Designing an antibody Fv against UPF0248 protein AKJ48_03970

The target is the archaeal UPF0248 protein AKJ48_03970, or possibly one domain of it. Its site combines a hydrophobic patch on strands, a loop with accessible backbone, and several charged side chains.

Target sequence: MGPRDILNKLKWHPDFSLKGAKITIIHRGAPDDKRVIKGEDITEIGSGFMHVGTGLEKVEIPYHRVLKVETPEKVIWERR

Starting Fv: VH: QITLKESGPTLVKPTQTLTLTCTFSGFSLNNILVGVSWIRQPPGKALEWLASIDSEDKKNYNPSLKSRLTVTKDTSKNQVVLTMTNMDPVDTATYYCARETVNGADYWGQGTLVTVSS VL: DIQMTQSPSSLSTSVGDRVTITCRASQDIDDFLAWYQQKPGKAPKLLIYDADLLQSGVASRFSGSGSGTDFTFTISSLQPEDVATYFCQQEYTSPYTFGQGTKLEIK

Computed backbone of the complex, before any changes:
């Protein structure tokens, strides 16, 4: 189960929510450069990318950048 | 819609300090997924990455030039400033600023040629 | 620093030909590699990121492949407007080094 499947589970499964979720990604431009995205800021879970934000500030993030997905209670997915 | 433009002197004497300003529009450095980088290109030569700065004021510098470079930002003015000390004729290049995301440097300024000469 | 070596340094081919340019990294950079096009007097334009992902608005004749140390950039059918210099860049670790470039011309 990959990052896309986990994010869809958070979005659609009745026992889960994107609200309060944290998605840690690797970001370019610096060594050890990680960013934590709020689940509520994800606007689309596409086939190759998740979309964060809206309008001119929207950023498309490829799923291979995802390192970890957490709920407030636990880590539900992590890249080995 | 997204634009960046480099401004500053085009002629600098050896030993002087170069200050370049990147003014951009269509995006903000309040966005944690976006940064600005500086890249230069000597005439006819390869591109060289110089420095970057992000929304949280995290700065990275090319180690070979780190003692000479300073990057700062003014988020409210949509500006990033590069300062490079002790200029030498070998530093003659076109200097670019670019918007940087996880998807690479997706928008670039037109560049400004800086000539270092007596 | 990670060294990026492009091959060939220049290439002259005909419209409609398949063009292949390679980029080799001095160490494993996973897929953190971008390809840029630069026309004379212009800023570089991003074509491909993460080795094989096409930037929005870029023609489908451009593609990339590879991971680790060996990467390939392909133009499936060369068009007149593709005359430019092409650069790879690793984005694995700073300094984010570029290849020396490949100058592409039409016979």
């Amino acid at each position: 189960m990959g990052p896309r499947d986990i994010l869809n589970k958070l979005k659609w499964h009745p026992d889960f929510s994107l609200k309060g979720a944290k998605i840690t990604i690797i970001h370019r431009g610096a060594p050890d450069d990680k960013r934590v995205i709020k689940g509520e800021d994800i606007t689309e879970i596409g086939s190759g990318f998740m979309h964060v934000g809206t309008g001119l500030e929207k950023v498309e993030i490829p799923y291979h950048r995802v390192l970890k997905v957490e709920t407030p209670e636990k880590v539900i997915w992590e890249r080995r | 819609q997204i634009t960046l433009k480099e401004s500053g002197p085009t002629l600098v004497k050896p030993t002087q300090t170069l200050t370049l300003t990147c003014t951009f529009s269509g995006f903000s450095l309040n966005n944690i997924l976006v940064g600005v980088s500086w890249i230069r290109q000597p005439p006819g030569k390869a591109l060289e990455w110089l420095a970057s700065i992000d929304s949280e004021d995290k700065k990275n510098y090319n180690p070979s030039l780190k003692s000479r470079l300073t990057v700062t930002k003014d988020t409210s003015k949509n500006q990033v400033v590069l300062t490079m000390t002790n200029m030498d004729p070998v530093d003659t290049a076109t200097y670019y600023c670019a918007r940087e995301t996880v998807n690479g440097a997706d928008y670039w300024g037109q560049g400004t040629l800086v000539t270092v000469s007596s | 620093d990670i060294q990026m070596t492009q091959s060939p340094s220049s290439l002259s081919t005909s419209v409609g030909d398949r063009v292949t340019i390679t980029c080799r990294a001095s160490q494993d950079i996973d897929d953190f590699l971008a390809w840029y096009q630069q026309k004379p007097g212009k800023a570089p334009k991003l074509l491909i990121y993460d080795a094989d992902l096409l930037q929005s608005g870029v023609a489908s004749r451009f593609s990339g492949s590879g991971s680790g140390t060996d990467f390939t950039f392909t133009i499936s059918s060369l068009q007149p407007e593709d005359v430019a210099t092409y650069f790879c860049q690793q984005e694995y670790t700073s300094p984010y080094t570029f290849g020396q470039g490949t100058k592409l011309e039409i016979k």

Numbering runs sequentially along each chain. Binder residues always carry VH or VL, and all others belong to the target. The structures are computed, and every verdict on binding is a prediction drawn from a modeled interface, not a measurement.

At the start, VH L33 rests on the hydrophobic patch, VH N60 and VL Y96 hydrogen-bond to the loop at G29, and VH V102 and VL D50 meet R65 in a helix. Each variant is built from, and compared with, the best design so far, called the template.

1. Q: VL S94, in CDR-L3, has no lasting contact with the target. What does VL S94Y do? A: Predicted affinity decreases. The variant cannot be placed reliably on the target, so contacts offer no explanation. Tyrosine may simply be too bulky here.

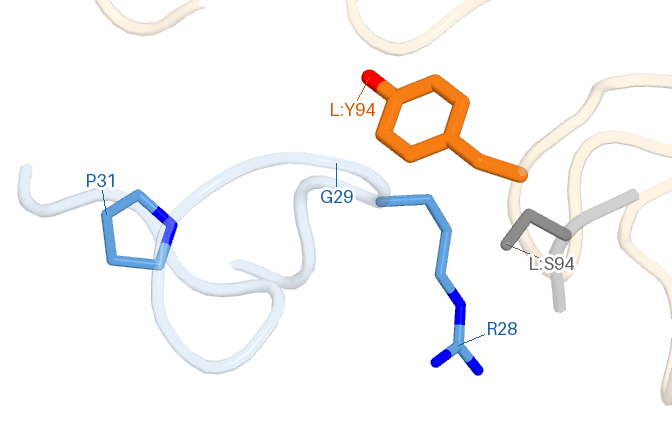
VL S94Y near target R28, G29 and P31, with the old side chain gray, the new one orange and target residues blue. Throughout, dashed lines are the polar contacts of just the one model drawn; only those that persist from model to model count as bonds in the text.

2. Q: VH D54, in CDR-H2, forms a salt bridge with R35. What follows from VH D54G? A: The mutation decreases predicted affinity and leaves the binding geometry uncertain. Glycine removes the charge and loosens the backbone, probably giving up an interaction with nothing in return.

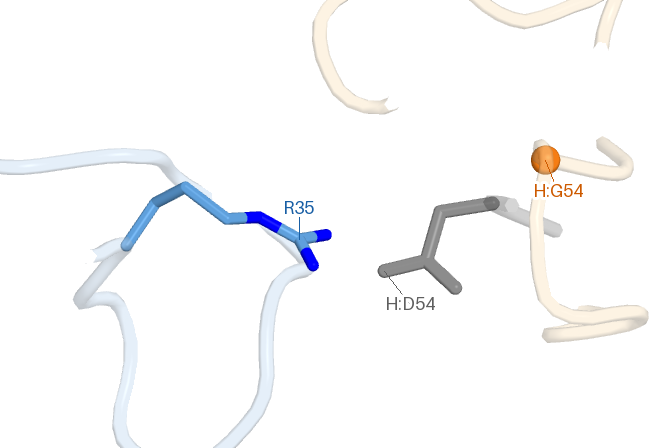
VH D54G beside target R35.

3. Q: VH L33, in CDR-H1, lies against I37, V52, V59 and I61, while VH N60, in CDR-H2, hydrogen-bonds to the G29 backbone. How does VH L33F + VH N60G fare? A: Predicted affinity decreases, and no dependable complex emerges. Phenylalanine may crowd the patch, and glycine cannot make a side-chain hydrogen bond. Either could be responsible.

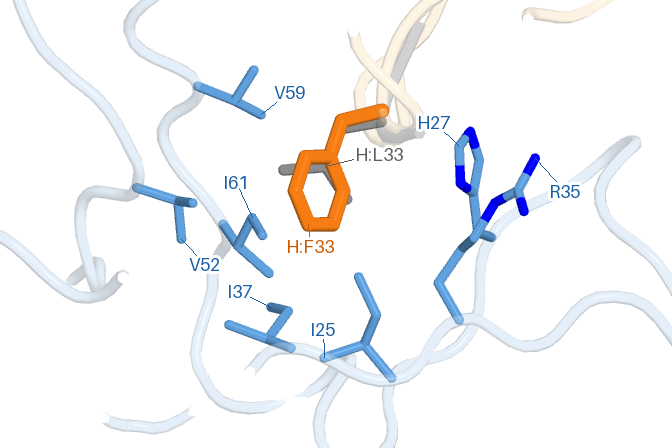
VH L33F among target I37, V52, V59 and I61.

4. Q: VH D54 pairs with R35, and VL T93, in CDR-L3, has no steady partner. What about VH D54F + VL T93G? A: Predicted affinity increases, and this variant becomes the template. VH F54 lies against H27 and G29, while VL G93 makes no lasting contact. VH K58 gains a hydrogen bond to the G29 backbone, and VH N60 adds packing there. A ring covering the loop plausibly outweighs the old salt bridge, though the two mutations' contributions are not separated.

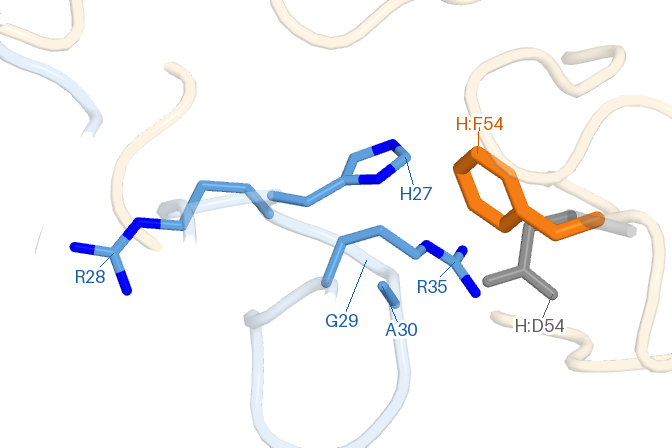
VH D54F with target H27, G29 and R35.

5. Q: In this template VH E56, in CDR-H2, forms a salt bridge with R35, and VH R99, in CDR-H3, grazes L56. What comes of VH E56D + VH R99I? A: Predicted affinity decreases sharply. VH D56 keeps the bridge, and VH I99 has no stable contact. New interactions appear, including a salt bridge from VH E100 to R28, but hydrogen bonds from VH S28 to E57 and VH K58 to G29 disappear. Either mutation may shift the binder's loops unfavorably.

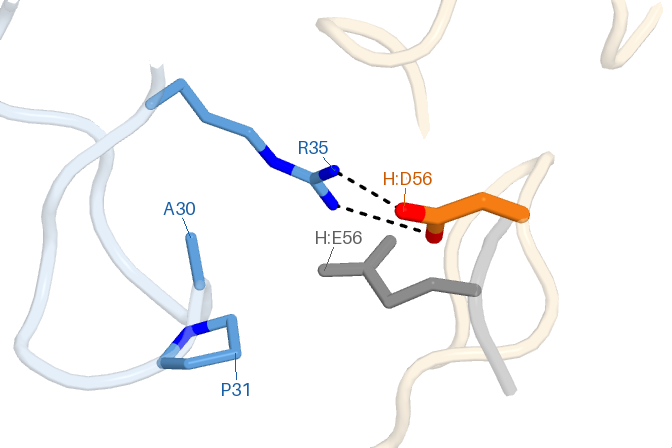
VH E56D near target A30, P31 and R35.

6. Q: VH I32, in CDR-H1, leans on R35 and hydrogen-bonds to it through its own backbone. What does VH I32M change? A: Predicted affinity stays about level, and the template is kept. VH M32 makes the same contacts, probably because the hydrogen bond needs no particular side chain and methionine offers similar nonpolar surface.

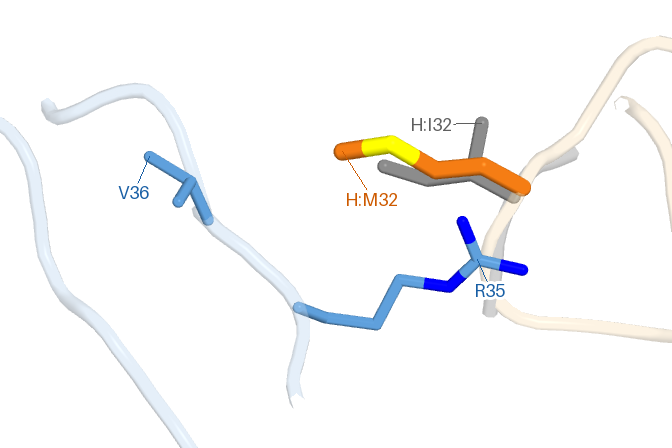
VH I32M beside target R35 and V36.

7. Q: VH F54 covers H27 and G29. What happens with VH F54N? A: Predicted affinity decreases. VH N54 only brushes R35, VH K58 loses its contacts with G29 and P31, and VH N60 stops packing against G29. This single mutation suggests that the ring both covers the loop and helps seat its neighbors, which a small polar amide does less well.

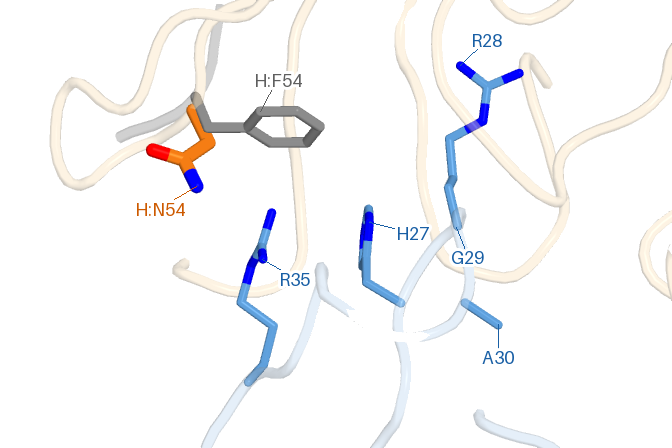
VH F54N with target H27, G29 and R35.

8. Q: VH S55, in CDR-H2, makes no persistent contact. Where does VH S55P lead? A: To an increase in predicted affinity, so the mutation joins the template. VH P55 just grazes R35, which hardly explains the gain. Proline restricts the backbone and may hold CDR-H2 in a shape that suits the target.

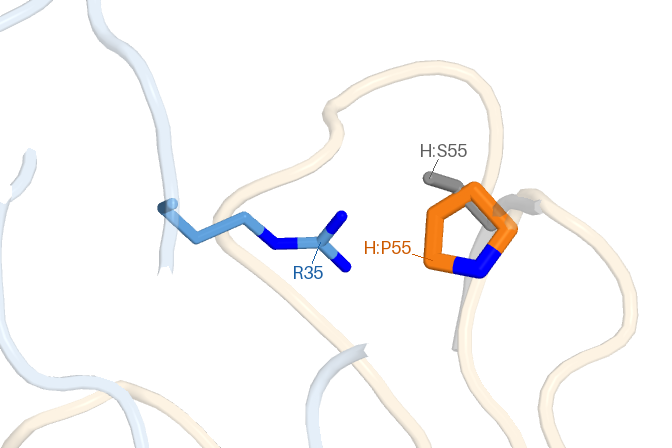
VH S55P near target R35.

9. Q: VH K58, in CDR-H2, hydrogen-bonds to the G29 backbone and lies along A30 and P31. The backbone of VL Y92, in CDR-L3, hydrogen-bonds to R28. What does VH K58Y + VL Y92D bring? A: A large decrease in predicted affinity. VH Y58 covers G29, A30 and P31 without the hydrogen bond, and VH N60 loses its hold on G29. VL D92 forms a salt bridge with R28, but the new contacts apparently cannot make up for the lost backbone bonds. Neither mutation can be blamed alone.

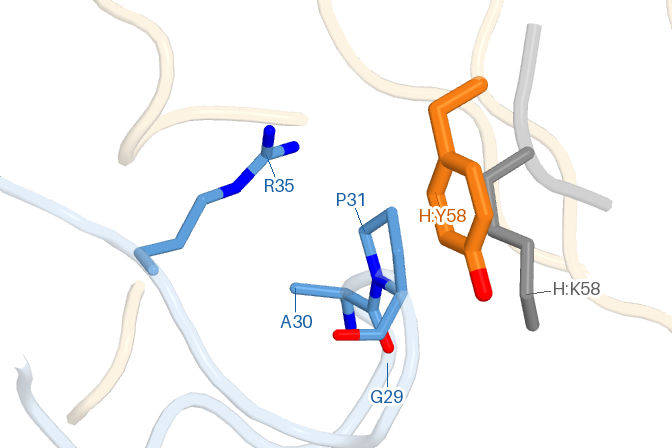
VH K58Y alongside target G29, A30 and P31.

10. Q: VH N60 touches G29 and hydrogen-bonds to its backbone. How does VH N60T compare? A: Predicted affinity decreases. VH T60 has no steady contact, VH F54 leaves G29, and VH E56 loses P31 and R35. Some contacts form elsewhere, but VH K58 also comes close to the like-charged R35. Threonine is polar too, yet probably too short to reach the loop backbone.

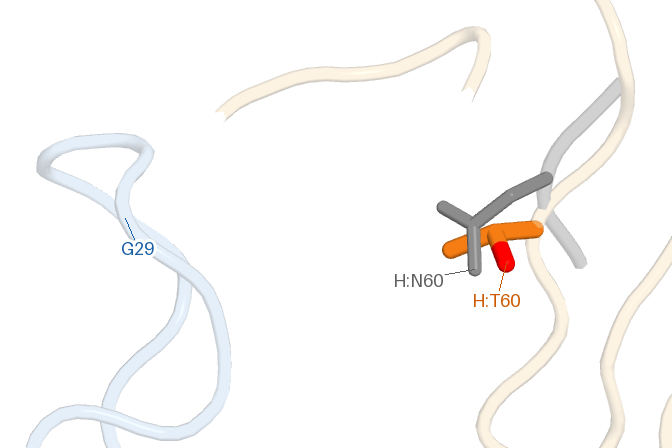
VH N60T near target G29.

11. Q: VH G26, in CDR-H1, skims L56 and E57, while VH E56 touches P31 and pairs with R35. What is the effect of VH G26K + VH E56W? A: Predicted affinity decreases steeply. VH K26 rests against L56 and VL E91 gains a salt bridge with R28, but VH W56 finds no stable partner, and VH F54 and VH K58 lose contacts with the loop. Removing the acid opposite R35 is a plausible cause, although the added lysine may contribute.

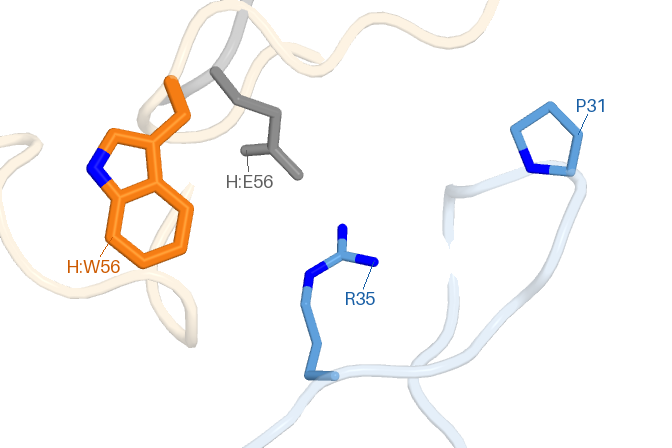
VH E56W with target P31 and R35.

12. Q: VH N31, in CDR-H1, hydrogen-bonds to the E57 backbone, and VL D31, in CDR-L1, lightly touches H64. What about VH N31S + VL D31M? A: The pair decreases predicted affinity. VL M31 now packs against H64, but VH S31 lacks the hydrogen bond, and VH F54 and VH K58 lose contacts with G29. The added packing seems not to repay these losses, whichever mutation matters more.

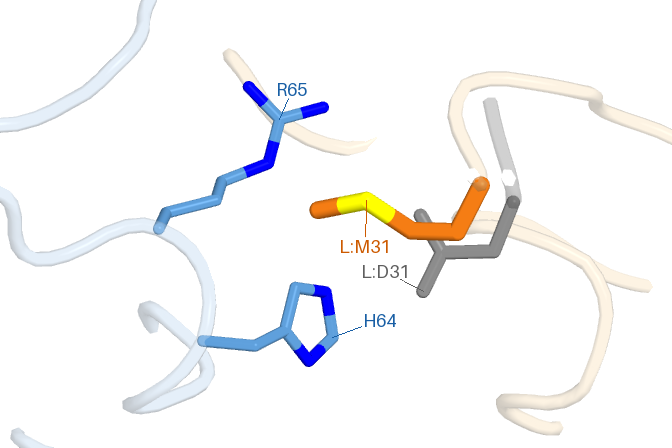
VL D31M beside target H64 and R65.

13. Q: VH R99 grazes L56, and VL Y92 bonds to R28 through its backbone. How does VH R99G + VL Y92V turn out? A: Predicted affinity decreases greatly, and the model is too uncertain to show contacts. Glycine might loosen CDR-H3, or branched valine might distort CDR-L3. Both variants lacking VH R99 so far suffer large losses, hinting at a structural role, but each carries another mutation.

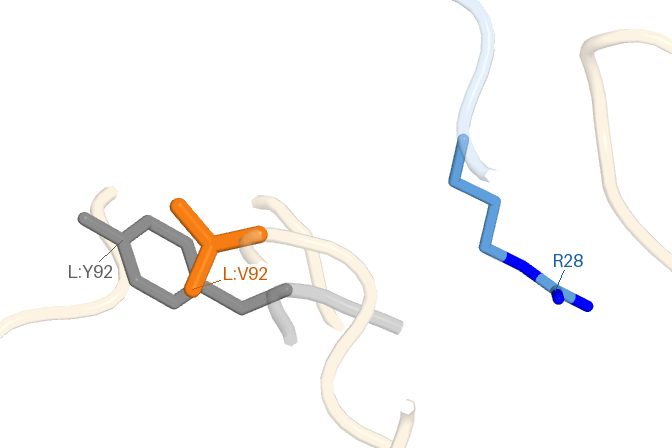
VL Y92V next to target R28.

14. Q: VH E100, in CDR-H3, has no steady contact in the template. What does VH E100K do? A: It brings a large decrease in predicted affinity, with no trustworthy placement on the target. R28 is nearby and pairs with this glutamate in variant 5, so reversing the charge may introduce repulsion.

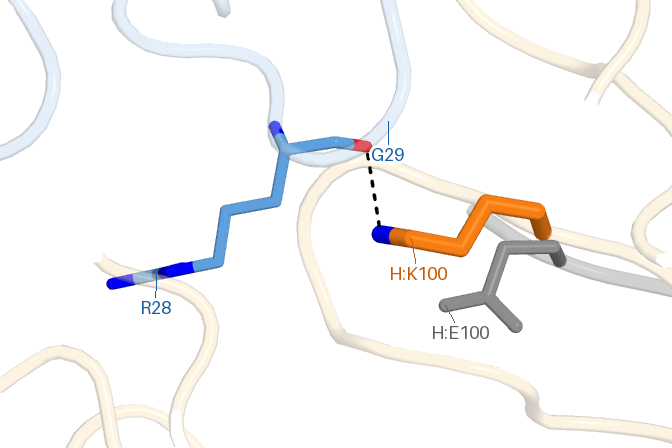
VH E100K near target R28 and G29.

15. Q: VH G35, in CDR-H1, also has no steady contact. What does VH G35F do? A: Predicted affinity increases greatly, making this the new template. VH F35 packs against H27, VH F54 extends onto A30 and P31, and VH T101 reaches V59. VH N60 gives up its packing at G29 but keeps its hydrogen bond. The ring probably fills a space that glycine leaves empty beside the flat histidine side chain.

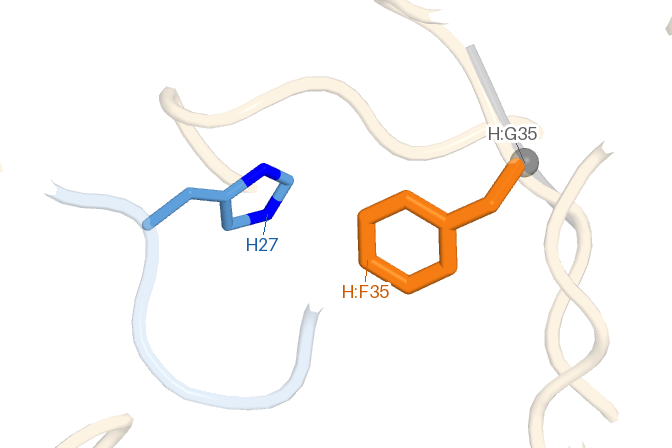
VH G35F beside target H27.

16. Q: VH L33 still sits on I37, V52, V59 and I61. What follows from VH L33V? A: Predicted affinity decreases. VH V33 keeps the rest of the patch but loses I61. Valine is one carbon shorter, so reach seems to matter here as well as hydrophobicity.

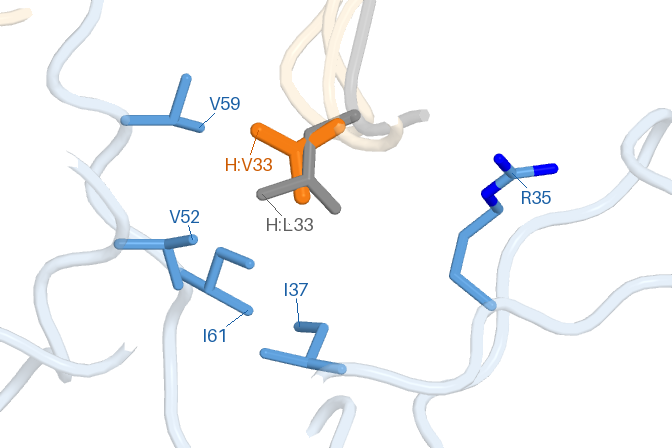
VH L33V among target I37, V52, V59 and I61.

17. Q: VH K58 bonds to the G29 backbone and runs along A30 and P31. How does VH K58N fare? A: This mutation decreases predicted affinity. VH N58 touches only P31, and VH E56 loses its own contact with that proline. Lysine probably suits this position because its long chain lies on the loop while its amine reaches the backbone, a combination that neither asparagine nor the earlier tyrosine reproduces.

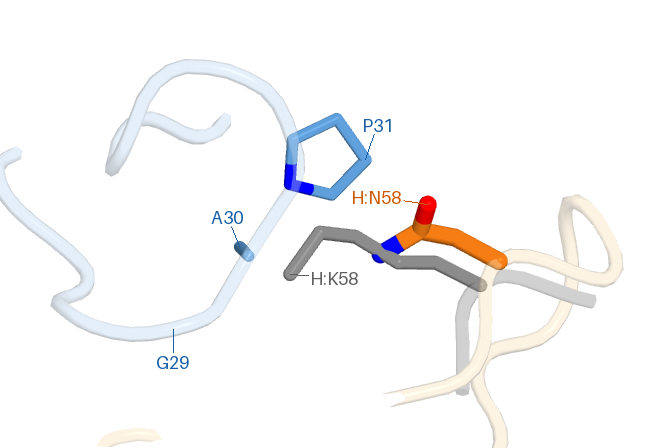
VH K58N alongside target G29, A30 and P31.

18. Q: VL S56, in CDR-L2, brushes E60, and VL Y92 now packs against R28 as well as bonding to it. What comes of VL S56N + VL Y92S? A: Predicted affinity decreases. VL N56 gains a hydrogen bond to E60, but VL S92 scarcely meets R28, and VH F54 slips off P31. Losing the aromatic surface beside the arginine may cost more than the new bond provides, though neither mutation is tested alone.

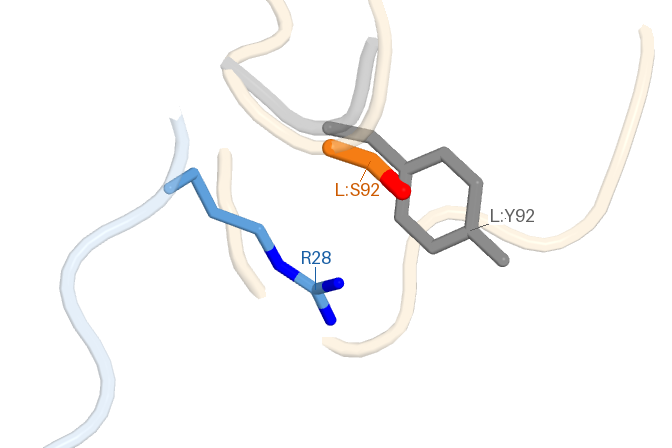
VL Y92S next to target R28.

The best design overall is variant 15, which carries VH G35F + VH D54F + VH S55P + VL T93G. Its predicted affinity is far higher than that of the starting Fv, and its interface is modeled with confidence.

Final Fv: VH: QITLKESGPTLVKPTQTLTLTCTFSGFSLNNILVFVSWIRQPPGKALEWLASIFPEDKKNYNPSLKSRLTVTKDTSKNQVVLTMTNMDPVDTATYYCARETVNGADYWGQGTLVTVSS VL: DIQMTQSPSSLSTSVGDRVTITCRASQDIDDFLAWYQQKPGKAPKLLIYDADLLQSGVASRFSGSGSGTDFTFTISSLQPEDVATYFCQQEYGSPYTFGQGTKLEIK

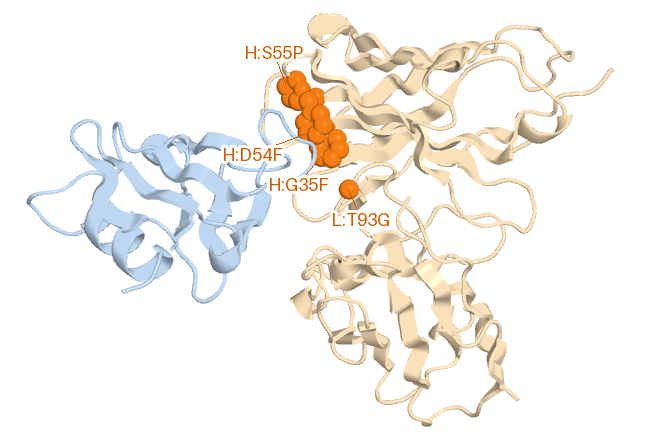
The whole final complex, with the target pale blue, the binder pale orange and side chains that differ from the start as orange spheres.

What, then, does this target want? The predictions favor aromatic cover for the loop from H27 to P31, supplied by VH F35 and VH F54, with proline at VH 55 perhaps steadying CDR-H2. They also favor side chains that can reach the G29 backbone with a hydrogen bond, namely lysine at VH 58 and asparagine at VH 60. On the hydrophobic patch, leucine at VH 33 does best among the residues tried.

Around this core, the favored design sets the acidic VH E56 against R35 and the aromatic VL Y92 against R28, although the evidence for both comes from paired mutations. VH 32 accepts isoleucine or methionine. VH V102, VL F32 and VL D50 surround R65 in the model, but no variant tests them.

The predictions argue against shortening the side chains at VH 33, VH 58 and VH 60, and against glycine or asparagine at VH 54, lysine at VH 100 and tyrosine at VL 94. With less certainty, they discourage replacing VH R99. Variants that gain a salt bridge or extra packing elsewhere while losing hydrogen bonds to G29 consistently show decreased predicted affinity.